# Designing a minibinder for a Limosilactobacillus reuteri mucin-binding protein

The target is a mucin-binding protein from Limosilactobacillus reuteri, possibly a single domain of it.

Target sequence: TYTAKDQSINVIYRDGNQVIKQVPLTGKTGETVDVNLDVPANYHVVNTPAKTYTFKADGNQDIIVELAHNTEKVTDSKT

Starting binder sequence: SPASPSKFSEAEAEQILDNDADIFLKSLKKAKSAAEVMEIVMMHMKNVARLMKQFMPDFSPETKKRVMKKVAKKMLKKLKKLLAAS

The two are predicted to dock like this:
Amino acid sequence: TYTAKDQSINVIYRDGNQVIKQVPLTGKTGETVDVNLDVPANYHVVNTPAKTYTFKADGNQDIIVELAHNTEKVTDSKT
Amino acid sequence: SPASPSKFSEAEAEQILDNDADIFLKSLKKAKSAAEVMEIVMMHMKNVARLMKQFMPDFSPETKKRVMKKVAKKMLKKLKKLLAAS
Repeated sequence: TYTAKDQSINVIYRDGNQVIKQVPLTGKTGETVDVNLDVPANYHVVNTPAKTYTFKADGNQDIIVELAHNTEKVTDSKT
Repeated sequence: SPASPSKFSEAEAEQILDNDADIFLKSLKKAKSAAEVMEIVMMHMKNVARLMKQFMPDFSPETKKRVMKKVAKKMLKKLKKLLAAS
């Protein structure tokens, strides 16, 4: 019997050309897990990463979260 | 080979691989059995292969070798310290 082995990918947060944060995500082959984004302070997401990830036996890929720095709204004293 | 927009620089690839190695070392520190160690090592080997494929597909063989040598050297230095502290 094939036993689904643990698989791992990274959720990689970057702001153009710098990796800001890298968090592992694990699961078994065939398992679907939530991708709970933990967006760093003063950044917002500019792509549309999937909210879930399904692990494959082969061909898994890291999730890339593209970030942009917050601008004038973050520096506004209004909360 | 494409000048693909989603390409990562040599420095970014090295950083991603270094971060993955740190995660691997943290997992090794927590392992309680030889079976857990083997599983963690096997996972790391799979991750390295995946990361090279995803983030270094267009690097020359020489560049891949250079990056992997730097990553391995840093990881082994940290592993040696971990084993000495235990």

All structures and outcomes described here are computed predictions, and none comes from an experiment.

## Variant 1: F8Y + R50Q

F8Y + R50Q is predicted to bind far worse than the starting design, which remains the incumbent. The binder's F8, in a loop, rests against target R14 and I64. Its R50, on helix 2, forms a salt bridge with target D62, hydrogen-bonds to the S8 backbone and lies against I9 and N60. Glutamine cannot supply that charge, but the variant has no reliable modelled placement, and neither mutation can be blamed separately.

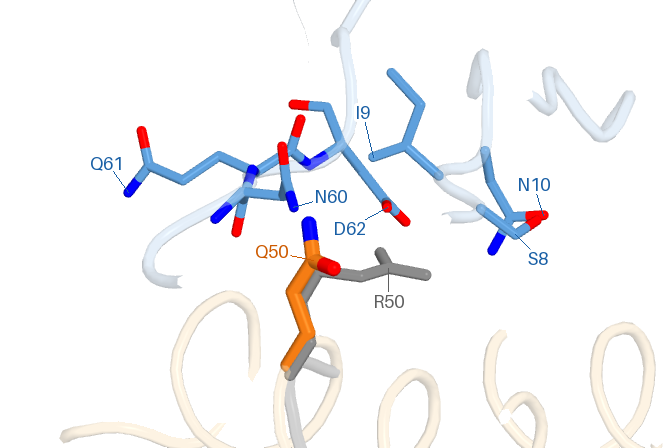
R50Q overlaid on the earlier design's pose near target S8, N60 and D62, with the old side chain gray, the new one orange and target residues blue. The close-ups each come from a single predicted structure, whose polar contacts are dashed; the text follows the consensus of the predictions, so the two can differ.

## Variant 2: D20H

D20H comes out ahead in the prediction and becomes the incumbent. On binder helix 1, D20 hydrogen-bonds to target N10, whereas histidine only grazes N10 and Q22. Binder E12 gains contact with target Q18, while M43 leaves target D6 and Q54 leaves target Q61. These shifts do not clearly explain the gain, though shedding a negative charge may help.

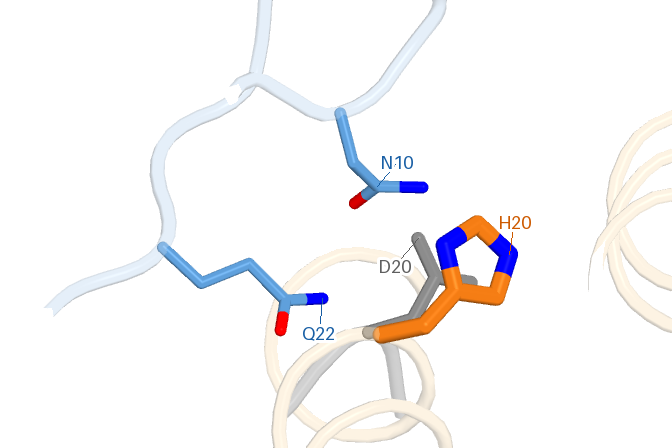
D20H beside target N10 and Q22.

## Variant 3: F8W + R50H

F8W + R50H is a much poorer predicted binder than the incumbent and is discarded. Tryptophan puts a larger ring where binder F8 meets target R14 and I64. Histidine, shorter than arginine and mostly neutral, is unlikely to preserve the salt bridge to target D62. The model finds no dependable arrangement, so either change could be responsible.

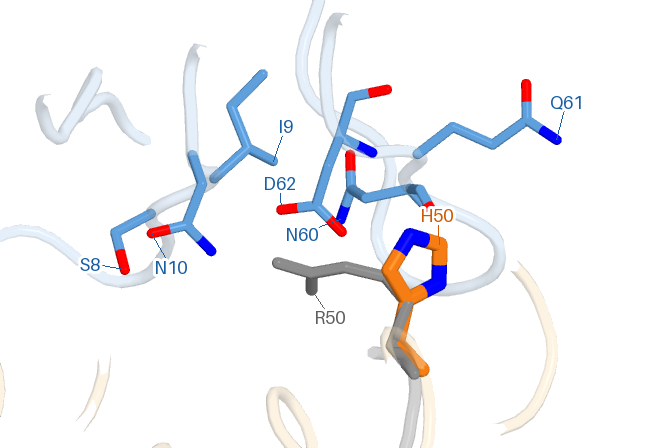
R50H overlaid on the earlier design's pose, near target S8, I9 and D62.

## Variant 4: R50N

R50N alone is predicted to diminish binding sharply, and the incumbent stays. Asparagine only brushes target N60, giving up arginine's links to S8, I9 and D62. Binder Q54 regains contact with target Q61, apparently to little effect. With the surrounding residues unchanged, arginine's reach and charge seem hard to replace.

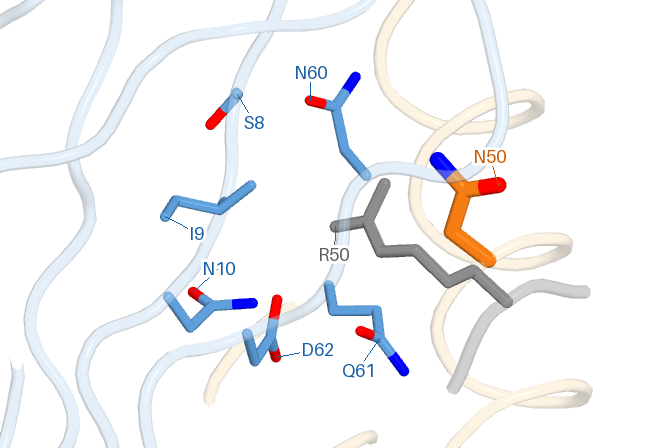
R50N with target S8, I9, N60 and D62.

## Variant 5: K7E + R50Y

K7E + R50Y falls far behind in the prediction and is dropped. Binder K7, a loop residue, makes only glancing contact with target R14. Glutamate there might complement the arginine, while tyrosine at binder position 50 removes the positive partner of target D62. No trustworthy complex emerges to show what either does.

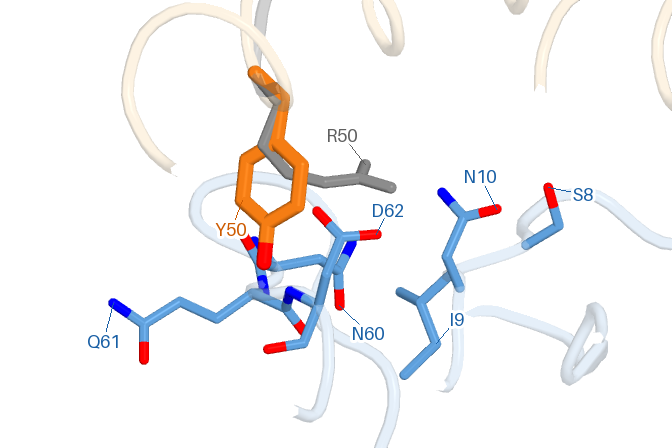
R50Y overlaid on the earlier design's pose, near target S8, N60 and D62.

## Variant 6: S27M + V48T

S27M + V48T is predicted to boost binding, and both mutations join D20H in the incumbent. On binder helix 1, S27 has no persistent target contact, while the longer methionine just reaches target S8 and P24. Position 48, on helix 2, makes no lasting contact as valine or threonine. Binder L51 now settles against target D62, and E12 loses its hold on target Q18. A subtle adjustment of the helices is plausible, but the credit belongs to the pair.

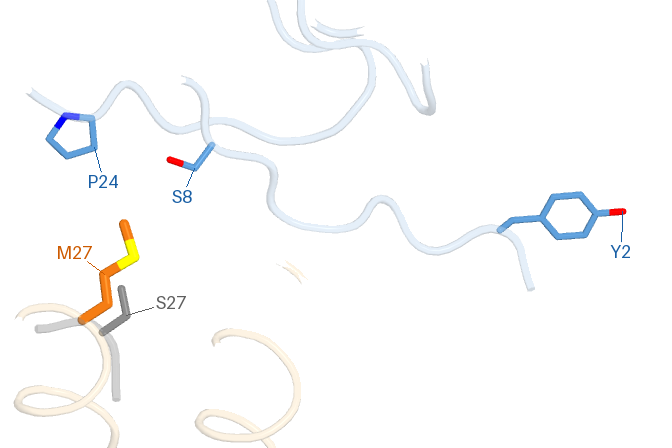
S27M with target Y2, S8 and P24.

## Variant 7: I23V + R50N

I23V + R50N is predicted to bind much worse, leaving the incumbent in place. On binder helix 1, valine keeps isoleucine's contact with target P24. N50 trades arginine's interactions around target S8 and D62 for a hydrogen bond to D58 and contact with G59. Binder H20 gains contact with target I9 and N10, but K46 loses a bond to the target A57 backbone and L51 leaves D62. Given variant 4, R50N is the likelier cause.

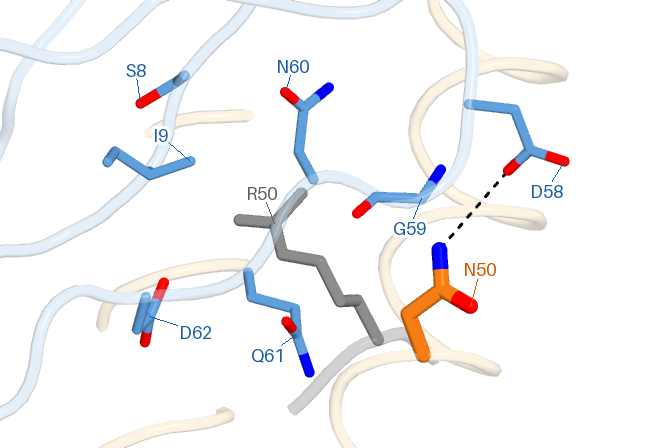
R50N with target S8, D58, G59 and D62.

## Variant 8: R50N

R50N, now alone on the incumbent carrying S27M + V48T, again comes out far behind in the prediction and is not kept. Asparagine merely skims target D58, G59 and N60, and the D62 salt bridge is gone. Binder F55 gains contact with target D62 while F8 loses target I64. The large loss therefore does not require I23V.

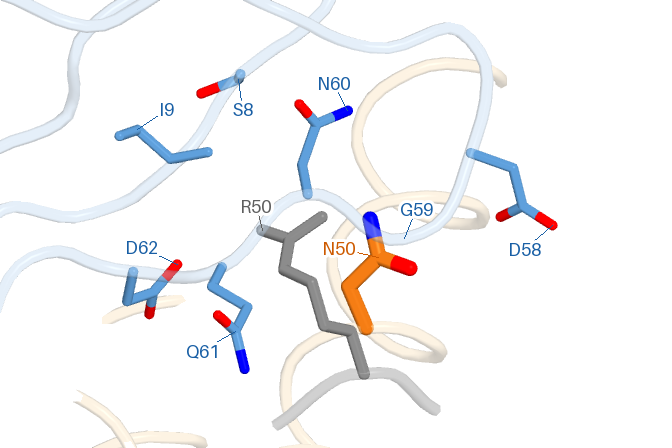
R50N with target D58, G59, N60 and D62.

## Variant 9: L51F

L51F makes a far poorer predicted binder and is set aside. On binder helix 2, leucine sits against target D62, but phenylalanine scarcely meets I12 or D62. Binder Q54 loses its hydrogen bond to the target D62 backbone, and F55 loses target I12, despite new contacts with target Y2 and Q61. The bulkier ring probably disturbs how this stretch of helix sits.

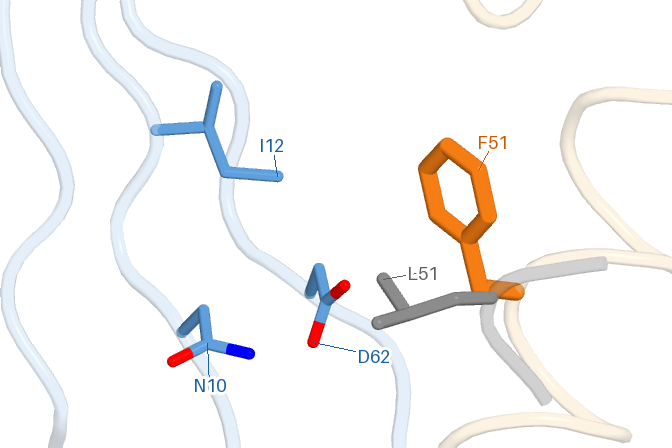
L51F with target N10, I12 and D62.

## Variant 10: E12Q

E12Q is predicted to bind worse, so the incumbent keeps its glutamate. On binder helix 1, E12 forms a salt bridge with target R14 and touches N17. Glutamine hydrogen-bonds to target R14 and the backbones of G16 and N17, and lies against N17 and V19. Binder Q54 also loses its bond to the target D62 backbone. The new neutral hydrogen bonds apparently do not make up for the lost charge pair.

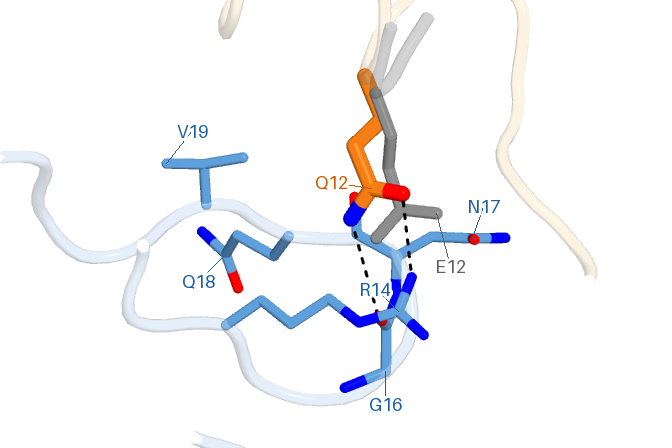
E12Q with target R14, G16, N17 and V19.

## Variant 11: N19D + Q54E

N19D + Q54E comes out far behind the incumbent in the prediction and is rejected. Binder N19, on helix 1, rests on and hydrogen-bonds to target Q22. Binder Q54, on helix 2, lies against target D62 and bonds to its backbone. Both mutations turn an amide into an acid, and E54 could be repelled by D62. The variant yields no convincing placement against which to check this.

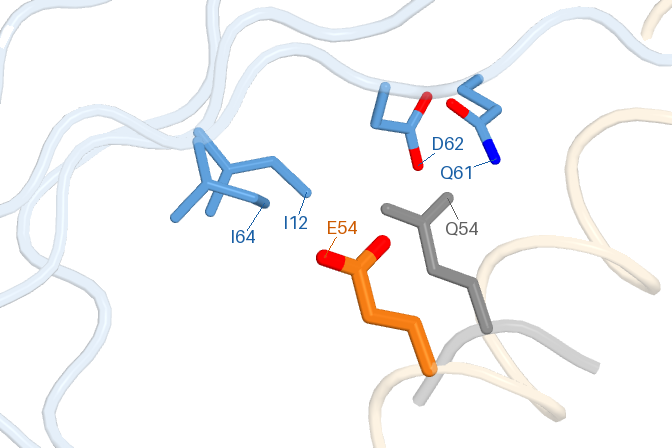
Q54E with target I12, Q61, D62 and I64.

## Variant 12: R50H

R50H is predicted to diminish binding greatly, and the incumbent stands. The model cannot place this binder with confidence. Histidine probably lacks the length and charge to span the target S8 backbone and D62 as arginine does. This mutation alone may have been enough to account for variant 3.

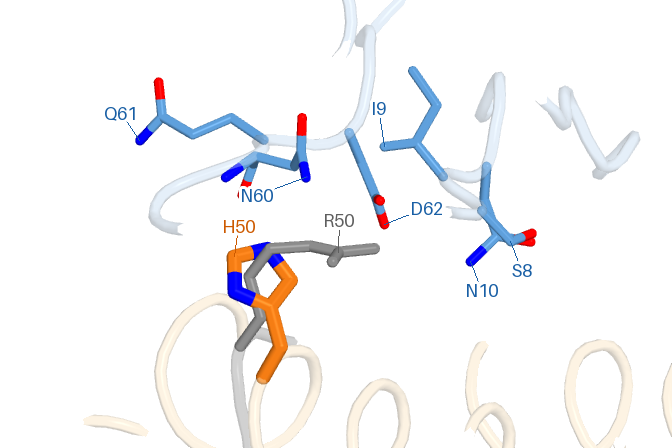
R50H with target S8, I9, N60 and D62.

## Variant 13: F8Y + M43E

F8Y + M43E is predicted to bind far worse and is not carried forward. Binder Y8 keeps contact with target R14 but loses I64. On helix 2, M43 lies across target Q7 and S8, whereas glutamate hardly reaches them or D6. Binder L51 leaves target D62 as F55 moves onto it. Lost nonpolar contact and an acid near target D6 are both plausible causes, and this variant cannot separate them.

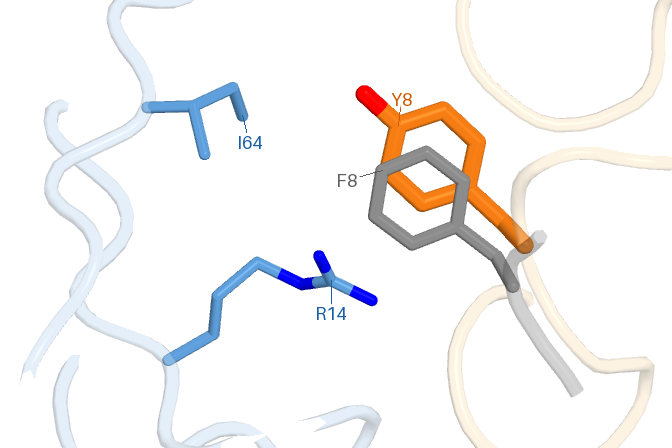
F8Y with target R14 and I64.

## Variant 14: L51F + F55L

L51F + F55L is a much poorer predicted binder, and the incumbent is retained. Binder F51 maintains contact with target D62, but L55, also on helix 2, gives up phenylalanine's contacts with target I12 and I64. Binder N47 and Q54 lose their hydrogen bonds to the backbones of target S8 and D62, although K46 gains a bond to target Q7. Since L51F does badly alone, the result says little about F55L.

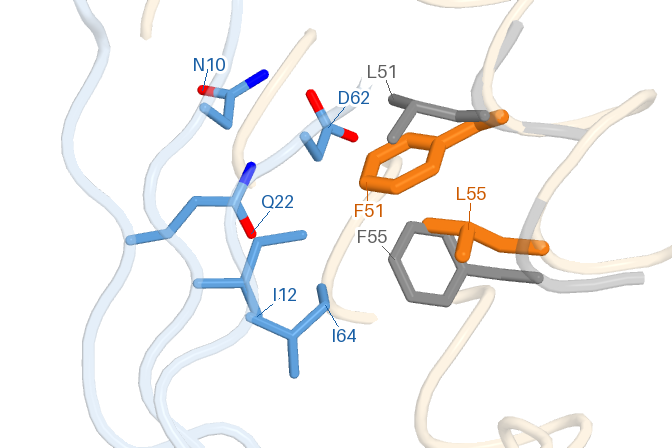
L51F + F55L with target I12, D62 and I64.

## Variant 15: N19D

N19D by itself is predicted to bind much worse and is discarded. Binder N19 engages target Q22, but with aspartate no reliable complex is modelled. Aspartate is about the same size, yet it is charged and cannot donate a side-chain hydrogen bond, which suggests that the neutral amide matters. Variant 11 can thus be explained without Q54E.

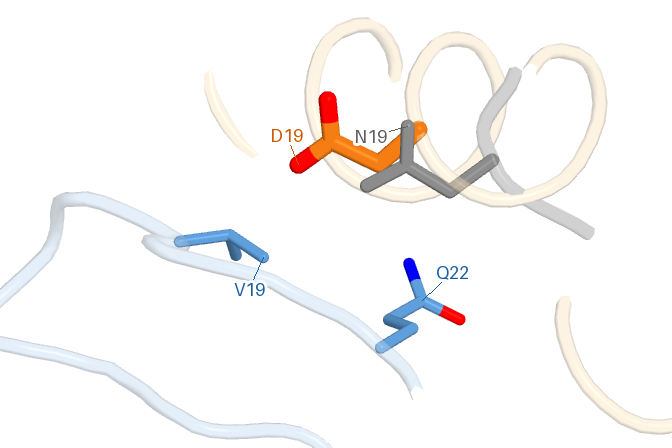
N19D with target V19 and Q22.

## Variant 16: R50N + F55L

R50N + F55L is predicted to bind better, and the pair enters the incumbent. Binder N50 leaves target S8 and D62, hydrogen-bonding instead to D58 and resting on G59. Binder K46 also comes against target D58. L55 makes no sustained contact, forfeiting target I12 and I64.

Variant 8 differs from this one only in retaining F55, so leucine turns a large predicted loss into a gain when N50 is present. Perhaps the smaller side chain lets helix 2 settle toward the target's D58 loop. The N50 hydrogen bond is not a sufficient explanation, because variant 7 has it too.

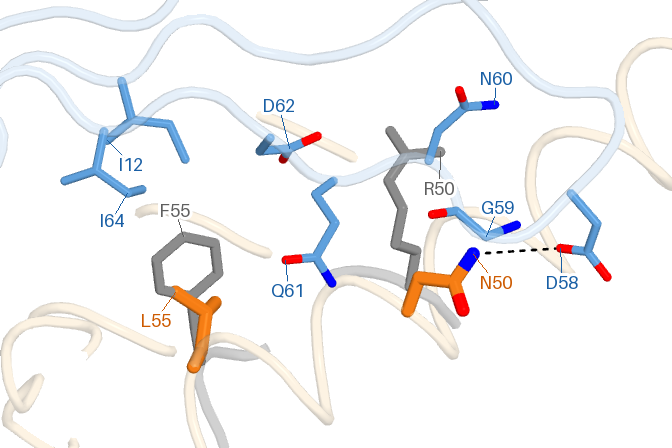
R50N + F55L with target I12, D58, G59, D62 and I64.

## Variant 17: N19S + N50Y

N19S + N50Y lands far behind in the prediction, and the incumbent is unchanged. Serine shortens the binder side chain that meets target Q22, while tyrosine puts a large ring where asparagine fits against target D58 and G59. Either could upset the interface, and no credible bound structure is available to distinguish them.

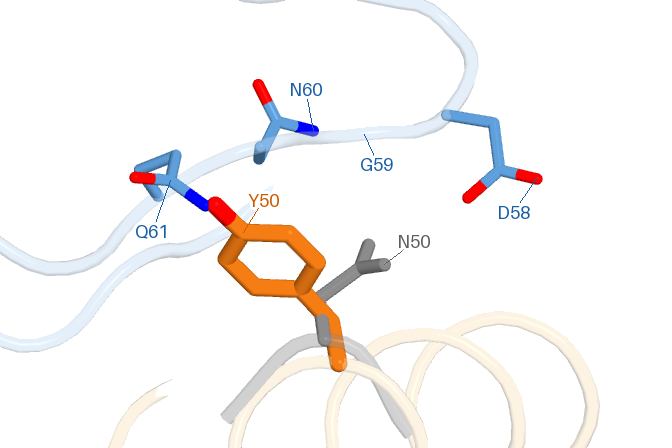
N50Y overlaid on the earlier design's pose, near target D58, G59, N60 and Q61.

## What the predictions favor

The best design is variant 16, which carries D20H + S27M + V48T + R50N + F55L. It is predicted to bind far better than the starting design, with a confidently modelled interface.

Its sequence: SPASPSKFSEAEAEQILDNHADIFLKMLKKAKSAAEVMEIVMMHMKNTANLMKQLMPDFSPETKKRVMKKVAKKMLKKLKKLLAAS

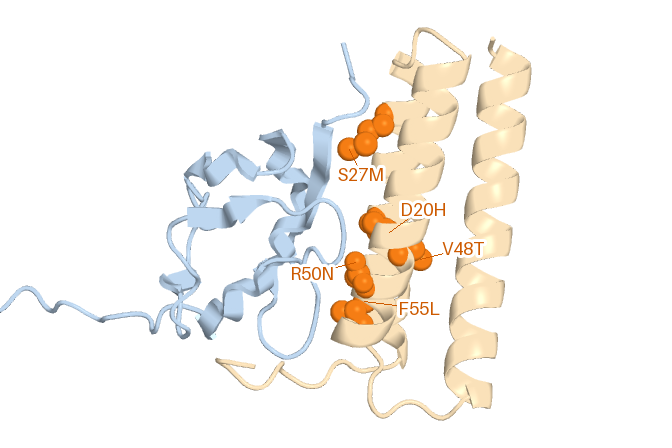
The whole final complex, with the target pale blue, the binder pale orange and side chains that differ from the start as orange spheres.

Along binder helix 1, the predictions favor an acid at position 12 to pair with target R14, and a neutral amide at 19 for target Q22. Histidine is preferred to aspartate at 20, and in the final model it hydrogen-bonds to target N10. Nonpolar contact comes from binder F8 on target R14 and I64, I16 on target I12 and V19, and I23 on target P24, although none of these is tested alone. M27 and T48 are supported only as a pair.

Along binder helix 2, M43 covers target Q7 and S8, and the amides of N47 and Q54 bond to the target backbone at S8 and D62. Leucine suits position 51, beside target D62. Positions 50 and 55 are best chosen together. With F55, the predictions favor a long, positive R50 reaching target D62, and they favor still more the smaller N50 and L55, with N50 meeting target D58.

The changes to avoid are neutralizing binder E12, placing an acid at 19, enlarging L51 to phenylalanine, and replacing R50 while F55 remains. Every variant that alters binder F8 or puts a ring at 50 also fares poorly in the prediction, though most carry another mutation that could share the blame.